Mutational analysis of a nanobody designed against ribosomal protein bL21

The target was the bacterial large ribosomal subunit protein bL21.

Target sequence: MYIVFEKDGFQYVADKGDVLKLQKIDVPEGEKIIIDKVLLLKDNDNVEIGKPYIEGVKLEAEVVEHGHDPTIIVYKYKRRKNYRRKKGHRQLYTRVKITNVLREE

Starting nanobody, numbered sequentially along the chain: QVQLVESGGGLVQAGGSLRLSCAASGFTFSMHSMYWYRQAPGKEREWVAAIYSDDGETRYADSVKGRFTISRDNAKNTVYLQMNSLKPEDTAVYYCNVVVLRRGEPAKTYWGQGTQVTVSA

Here is the predicted structure of the unmutated complex.
């Protein structure tokens, strides 16, 4: 199943079961999260398109891991004063797996 | 409407086994991932295991991997937790849960009443 969703102002494209890197989410590994803003679902011949979001649909996802991207280090002899700022700008992320499409019961 | 009823808990010696059951009703069981949690005295509730609705993939907390097995029977609307090689540290109330979306409401996590598991040394 092909999915387009929005989280924290970013849009993502995934297949169900994919692992995605999102902005840091303060939820322990193995726990679940809910993604509220679903733009599109495509399952073979069935396509659902939101206006802008599909009503009555949410995503259930599992937190797989937390981490941070490596900091790109500029050659530090000439940028010594800025060195601490670049180390302090690590992007924290949370990897999630889309585990279910929740529909209104 | 959503009801989850856990059973199968009890007192067991370390190294023993138990099988927990969770009977579910009030939602389309086959379309929902099911979860086991536990809460030991004086501790926060912690995740134990998950079984996903579509592919039946299972996930386990590191503390129970290789000892516990989650399974489901969609014909009986029941999820199971087979617990082997039990340790005193596994003593807790065990809960099943599910997330259900209702019209006009936020998605909500539903919990059962829990079943007590006590593992004696």

All structures described here, and all gains, losses and ties in binding, were computed rather than measured.

1. The first mutant carried R59->K in CDR2, where the arginine lay against target E62 and formed a salt bridge with it. The resulting complex was predicted to be about as tight as that of the parent, here the starting nanobody. The lysine still touched E62 but formed no salt bridge, and binder Y52 lost contact with target K97. A nearby positive charge may have been sufficient without the exact geometry of arginine. The parent was retained.

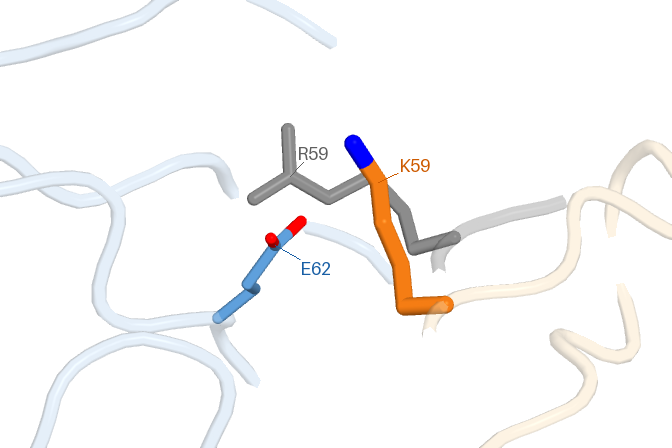
R59->K beside target E62, with the old side chain in gray, the new one in orange and the target in blue. These views use one predicted model apiece and draw its polar contacts as dashes; a bond that most other predictions lack is treated as absent in the text.

2. The mutation R103->K altered a CDR3 residue that rested on target E104. The model indicated that it strengthened the interface. Lysine kept both the positive charge and the contact with E104, so the contacts offered no explanation for the gain. This mutant became the parent.

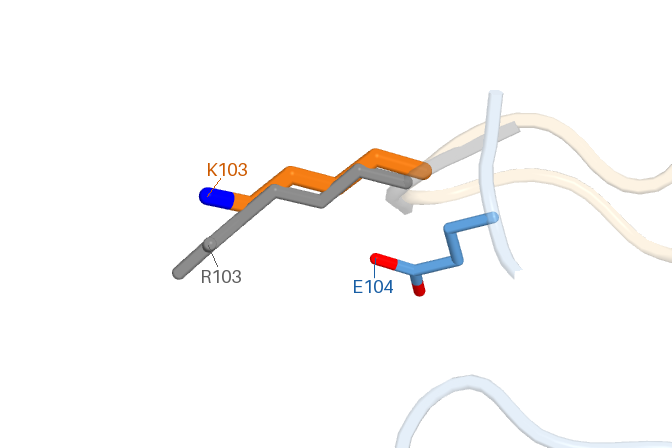
R103->K with target E104.

3. The neighbouring mutation, R102->F, replaced a CDR3 arginine that only grazed target E104 and E105. Carrying it, the binder was expected to attach more firmly. The phenylalanine settled against E105, although binder H32 lost contact with that residue and framework Y37 lost its hydrogen bonds to target E31 and K32. The arginine had formed no salt bridge despite its acidic neighbours, and a rigid ring may have made better use of the position by covering the nonpolar part of the glutamate. The mutation was carried forward.

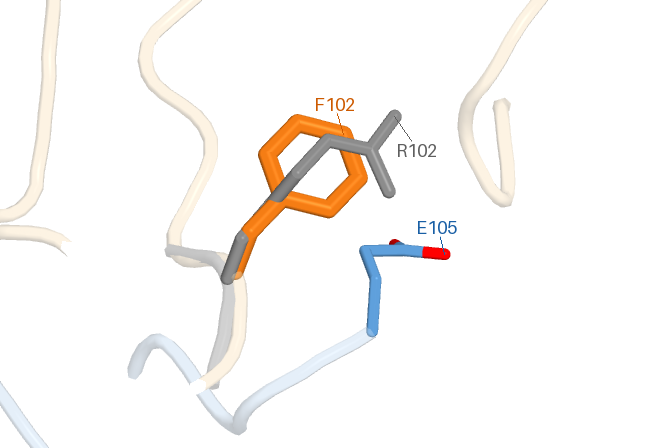
R102->F with target E105.

4. In V100->N, a CDR3 valine in contact with target E105 was exchanged for a polar residue of similar size. The predicted complex was far looser than with the parent. The mutant could not be placed on the target with confidence, so no new contacts could be assigned. Valine is hydrophobic and β-branched and favors an extended backbone, and it may have helped to shape the loop in a way that asparagine could not. The mutant was discarded.

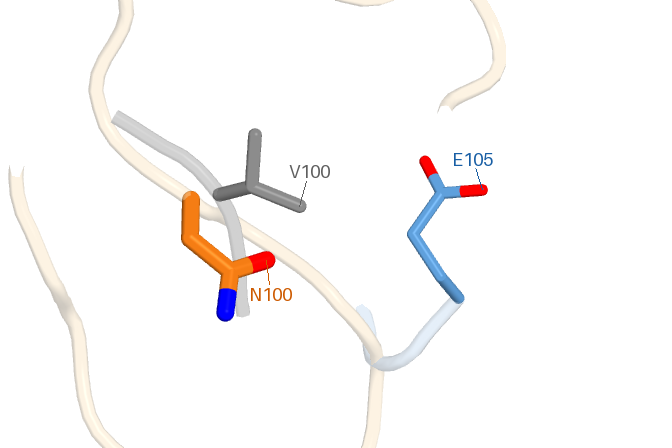
V100->N, laid onto the parent's pose, with target E105.

5. The mutant M31->N/S33->N/A107->V combined changes in CDR1 and CDR3. The backbone of binder M31 had hydrogen-bonded to target N100, S33 had only brushed target E60, T99 and N100, and A107 had touched target I34. Together the mutations strengthened the modelled interface. N31 kept the backbone bond, N33 lay against E60 and hydrogen-bonded to T99, and V107 reached target K58 as well as I34. Among other shifts, binder Y37 regained its bond to target K32, while S53 lost its bond to target N100. Slightly larger side chains at 33 and 107 plausibly filled unused space, but no single mutation could be credited. All three entered the parent.

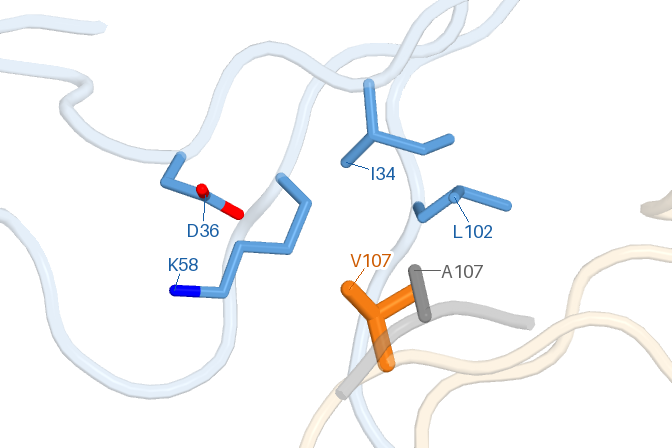
A107->V with target I34, D36, K58 and L102.

6. The mutation F27->H changed a CDR1 ring that leaned on target E105, the last residue of the chain. With it, the binder was predicted to attach less firmly. The histidine kept the contact and hydrogen-bonded to E105, as did binder H32, but T28 lost both its backbone and side-chain bonds to that glutamate, and V99 lost contact with target I34. The new bonds, including others from binder Y37 and S53, apparently did not repay these losses. The parent kept phenylalanine.

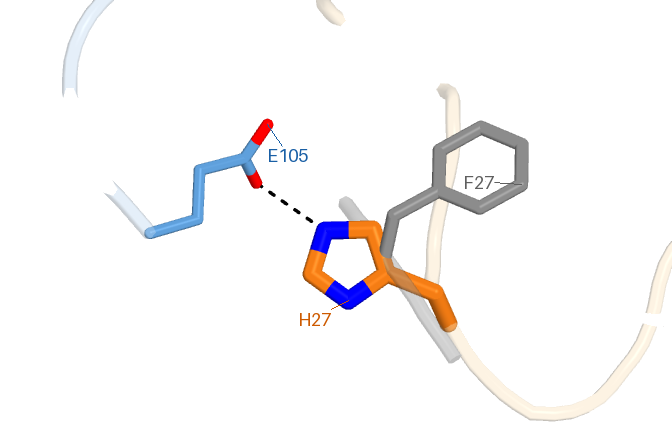
F27->H with target E105.

7. The mutant Y35->H/S53->R/T109->Q had a change in each CDR. Binder Y35 had lain against target K32 and E60 and hydrogen-bonded to E60, whereas S53 and T109 had made only marginal contact with target N100 and K32, respectively. The computed complex was about as tight as the parent's. H35 preserved the K32 contact and the bond to E60 but no longer lay against E60, and Q109 hydrogen-bonded to K32. R53 bonded to target N100 but brought its positive charge close to target K16. The added bonds may have been offset by that repulsion and by the smaller ring at 35. None of these mutations was kept.

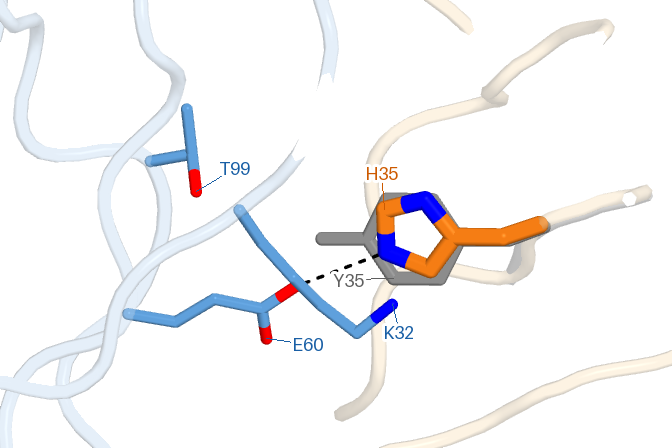
Y35->H with target K32, E60 and T99.

8. In F27->S/D54->P/K103->H, the original binder residues had provided contact with target E105, a salt bridge to target K16 and contact with target E104, respectively. The model indicated a greatly weakened interface. The binder adopted a different pose, in which S27 and P54 had no stable partner and H103 hydrogen-bonded to target D45, outside the original site. Removing an aromatic ring and two charges from separate loops probably left too little to define the binding position, although their individual shares were unknown. The mutant was rejected.

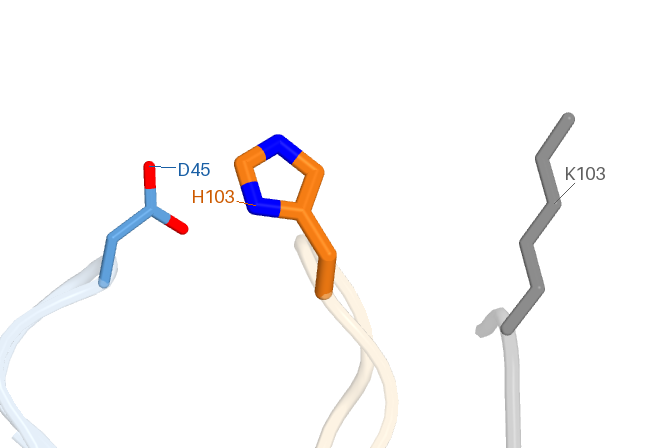
K103->H with target D45, shown with the old binder laid onto the new pose.

9. The mutation N33->R replaced the CDR1 asparagine that touched target E60 and hydrogen-bonded to target T99. The binder carrying it was expected to attach far less firmly. The arginine bonded to T99 and lay against it, and binder H32 gained a bond to target E105, but position 33 lost its contact with E60. No salt bridge formed, despite the opposite charges. The side chain was probably too long for a space that accommodated serine and asparagine. The parent remained unchanged.

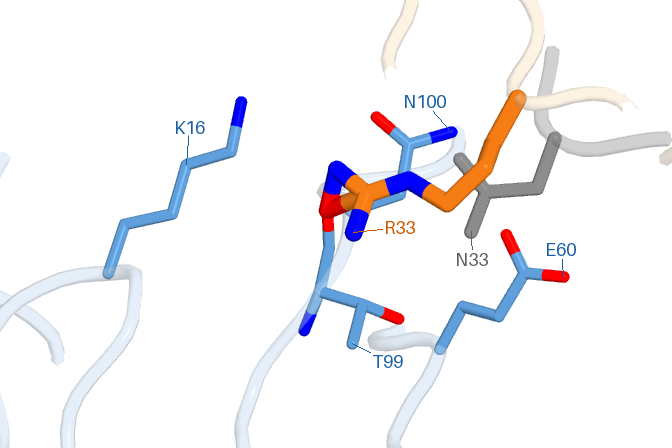
N33->R with target K16, E60, T99 and N100.

10. The mutant F27->Y/S53->G/V100->P altered the CDR1 ring resting on target E105, a CDR2 serine that skimmed target N100, and the CDR3 valine, by now only lightly touching E105. Its complex was predicted to be much looser than the parent's, and no reliable pose was obtained. Proline restricts the backbone and removes an amide hydrogen, so it may have distorted CDR3, consistent with the sensitivity seen in mutant 4. The extra hydroxyl at 27 or the flexible glycine at 53 could also have contributed. The set was discarded.

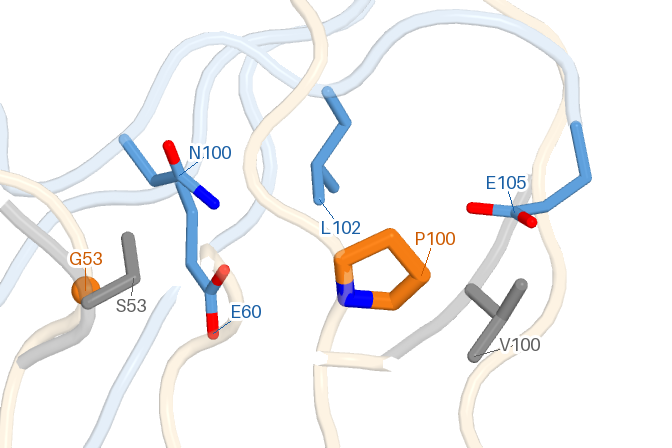
V100->P and S53->G, laid onto the parent's pose, with target E60, N100, L102 and E105.

11. The mutant Y35->R/E57->Y/R59->H changed the CDR1 tyrosine contacting target K32 and E60, together with the CDR2 residues that formed salt bridges to target K97 and E62, respectively. According to the model, it weakened the interface. R35 formed salt bridges with E60 and E62, but Y57 scarcely reached K97, and H59 offered E62 only a hydrogen bond. Binder Y37 and N97 also lost their bonds to target K32. The new ion pairs seemingly failed to make up for the old ones and for the disturbance around K32, where R35 added a like charge. The parent was retained.

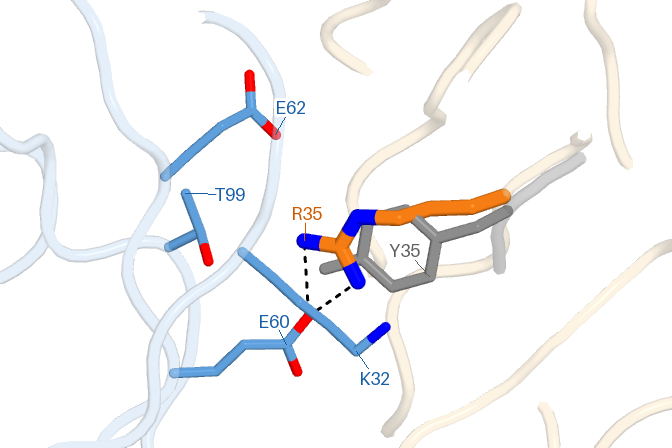
Y35->R with target K32, E60, E62 and T99.

12. The mutation L101->V shortened a CDR3 leucine that spanned target G56, V57, K58, R103 and E104 and formed a backbone-to-backbone hydrogen bond with E105. The binder was predicted to attach with roughly equal firmness. Valine gave up G56, V57 and R103, but retained K58, E104 and the backbone bond and reached target L102. This suggested that the main-chain pairing and a hydrophobic side chain mattered more than the full reach of leucine. The mutation was not adopted.

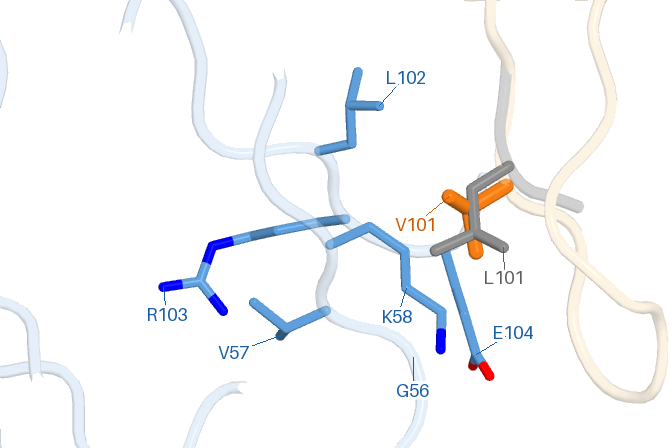
L101->V with target G56, V57, K58, L102, R103 and E104.

13. Both mutations in V99->A/T109->D lay in CDR3. Binder V99 had contacted target K32, I34, E60 and L102, while T109 had hardly reached K32. The computed complex was tighter than with the parent. A99 touched only K32, and D109 formed a salt bridge with that lysine. Binder L101 and V107 gained contact with target L102, and N33 gained a hydrogen bond to target E60, although Y37 lost its bond to K32. The added charge pair and a closer fit around the smaller alanine were both plausible causes, and they were not tested separately. The double mutant became the parent.

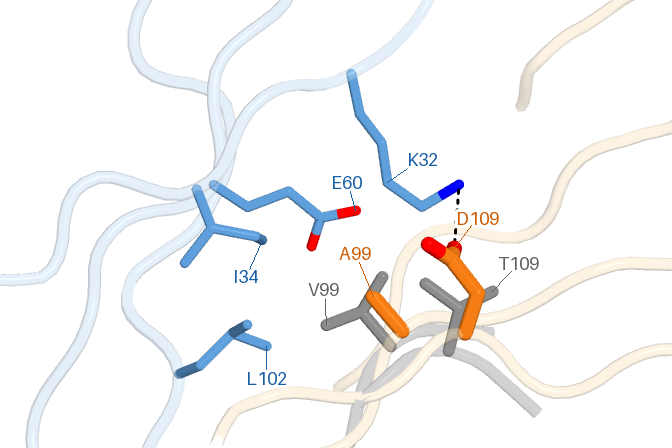
V99->A and T109->D with target K32, I34, E60 and L102.

14. In A99->S/V100->P, the adjacent CDR3 residues being replaced had touched target K32 and, faintly, target E105. The model indicated severe weakening of the interface and gave no dependable placement of the binder. This mutant shared V100->P with mutant 10, which strengthened the suspicion that proline disrupted the loop. An effect of the more polar serine could not be excluded. Neither mutation was kept.

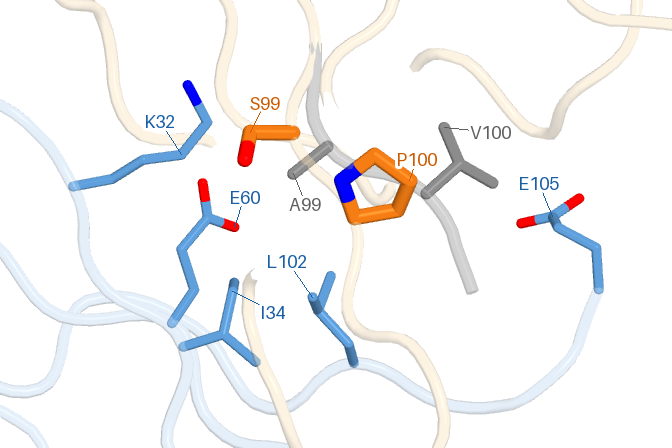
A99->S and V100->P, laid onto the parent's pose, with target K32, I34, E60, L102 and E105.

15. The mutation K108->R concerned a CDR3 lysine with no persistent contact with the target. Carrying it, the binder was expected to attach about as firmly as the parent. The arginine likewise found no partner, and exchanging one basic side chain for another away from the interface presumably changed little. Lysine was retained.

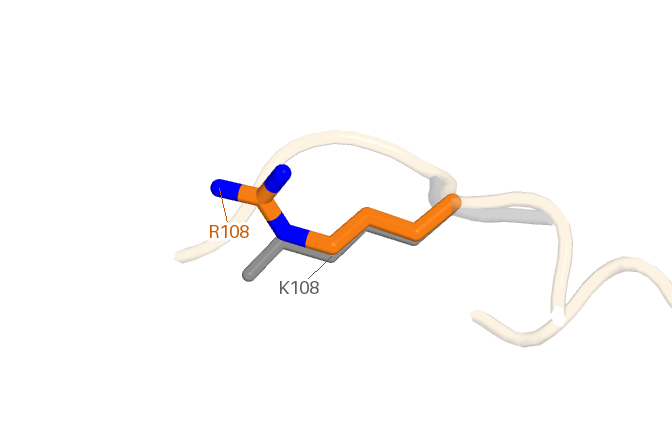
K108->R, with no target residue close enough to be drawn.

16. The mutant T28->N/N33->Y carried two CDR1 changes. Binder T28 had hydrogen-bonded to target E105 through both backbone and side chain, and N33 had bonded to target E60 and T99. The predicted complex was far looser than the parent's. N28 kept only the backbone bond, while Y33 left E60, lay against target T99 and N100, and bonded to the T99 backbone. Binder F27, N31 and Y52 also lost interactions with target E105, N100 and E62, respectively. As with arginine, bulk at 33 may have displaced its neighbours, though the change at 28 could share responsibility. The mutant was rejected.

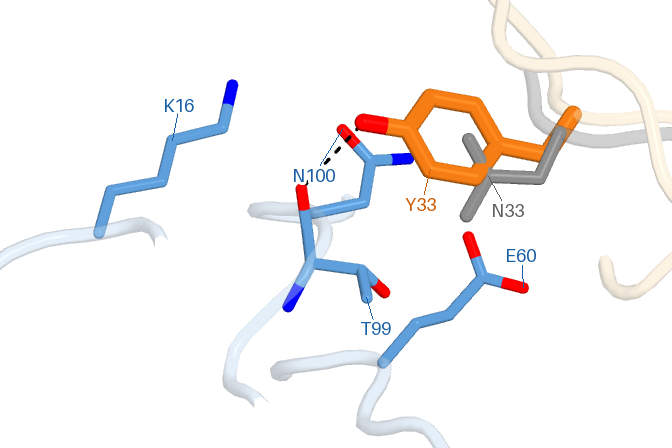
N33->Y with target K16, E60, T99 and N100.

17. The mutation V100->I enlarged the CDR3 valine that made slight contact with target E105. The modelled interface remained about as strong as before. Isoleucine touched E105 just as lightly, and binder H32 gained contact with that residue. Tolerance of another β-branched hydrophobic residue, unlike asparagine or the proline-containing combinations, supported a role for this position in shaping the loop. The parent was retained.

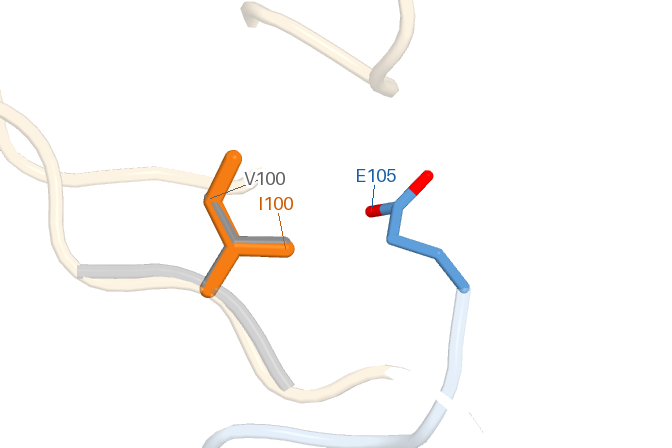
V100->I with target E105.

The best design was therefore mutant 13, which carried M31->N/S33->N/V99->A/R102->F/R103->K/A107->V/T109->D relative to the start. It was predicted to bind far better than the starting nanobody, and its interface was modelled with confidence.

Final sequence: QVQLVESGGGLVQAGGSLRLSCAASGFTFSNHNMYWYRQAPGKEREWVAAIYSDDGETRYADSVKGRFTISRDNAKNTVYLQMNSLKPEDTAVYYCNVAVLFKGEPVKDYWGQGTQVTVSA

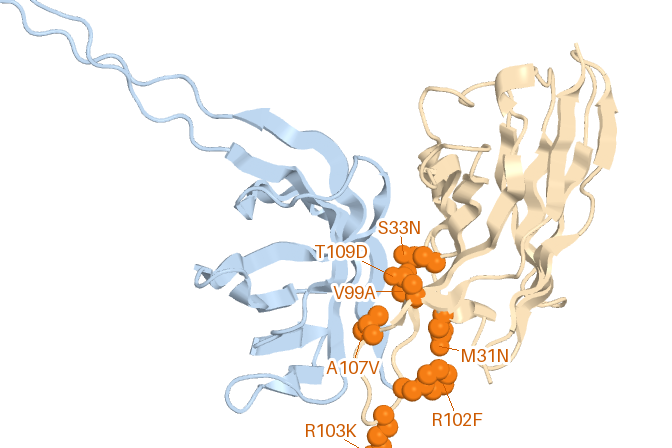
The final complex, with the target in pale blue, the binder in pale orange and the side chains that differ from the start as orange spheres.

Overall, the predictions favored a binder that held the target's C-terminus while matching the charges on the adjoining strands. Target E105 was engaged by phenylalanines at binder positions 27 and 102, threonine at 28 and the backbone of 101, with lysine preferred to arginine at 103 beside target E104. Leucine or valine at 101, and valine at 107, supplied hydrophobic contact around target K58 and L102. Binder D54, E57, R59 and D109 paired with target K16, K97, E62 and K32, respectively, although lysine also served at 59. In the centre, the favored arrangement had a compact asparagine at 33 bonding to target E60 and T99, tyrosine at 35 covering K32 and E60, and alanine at 99 in combination with D109.

The predictions argued against bulky residues at 33, histidine at 27, and combinations that removed the CDR2 salt bridges. They also favored keeping valine or isoleucine at binder position 100 and avoiding asparagine or, probably, proline there, even though that position had little direct contact with the target.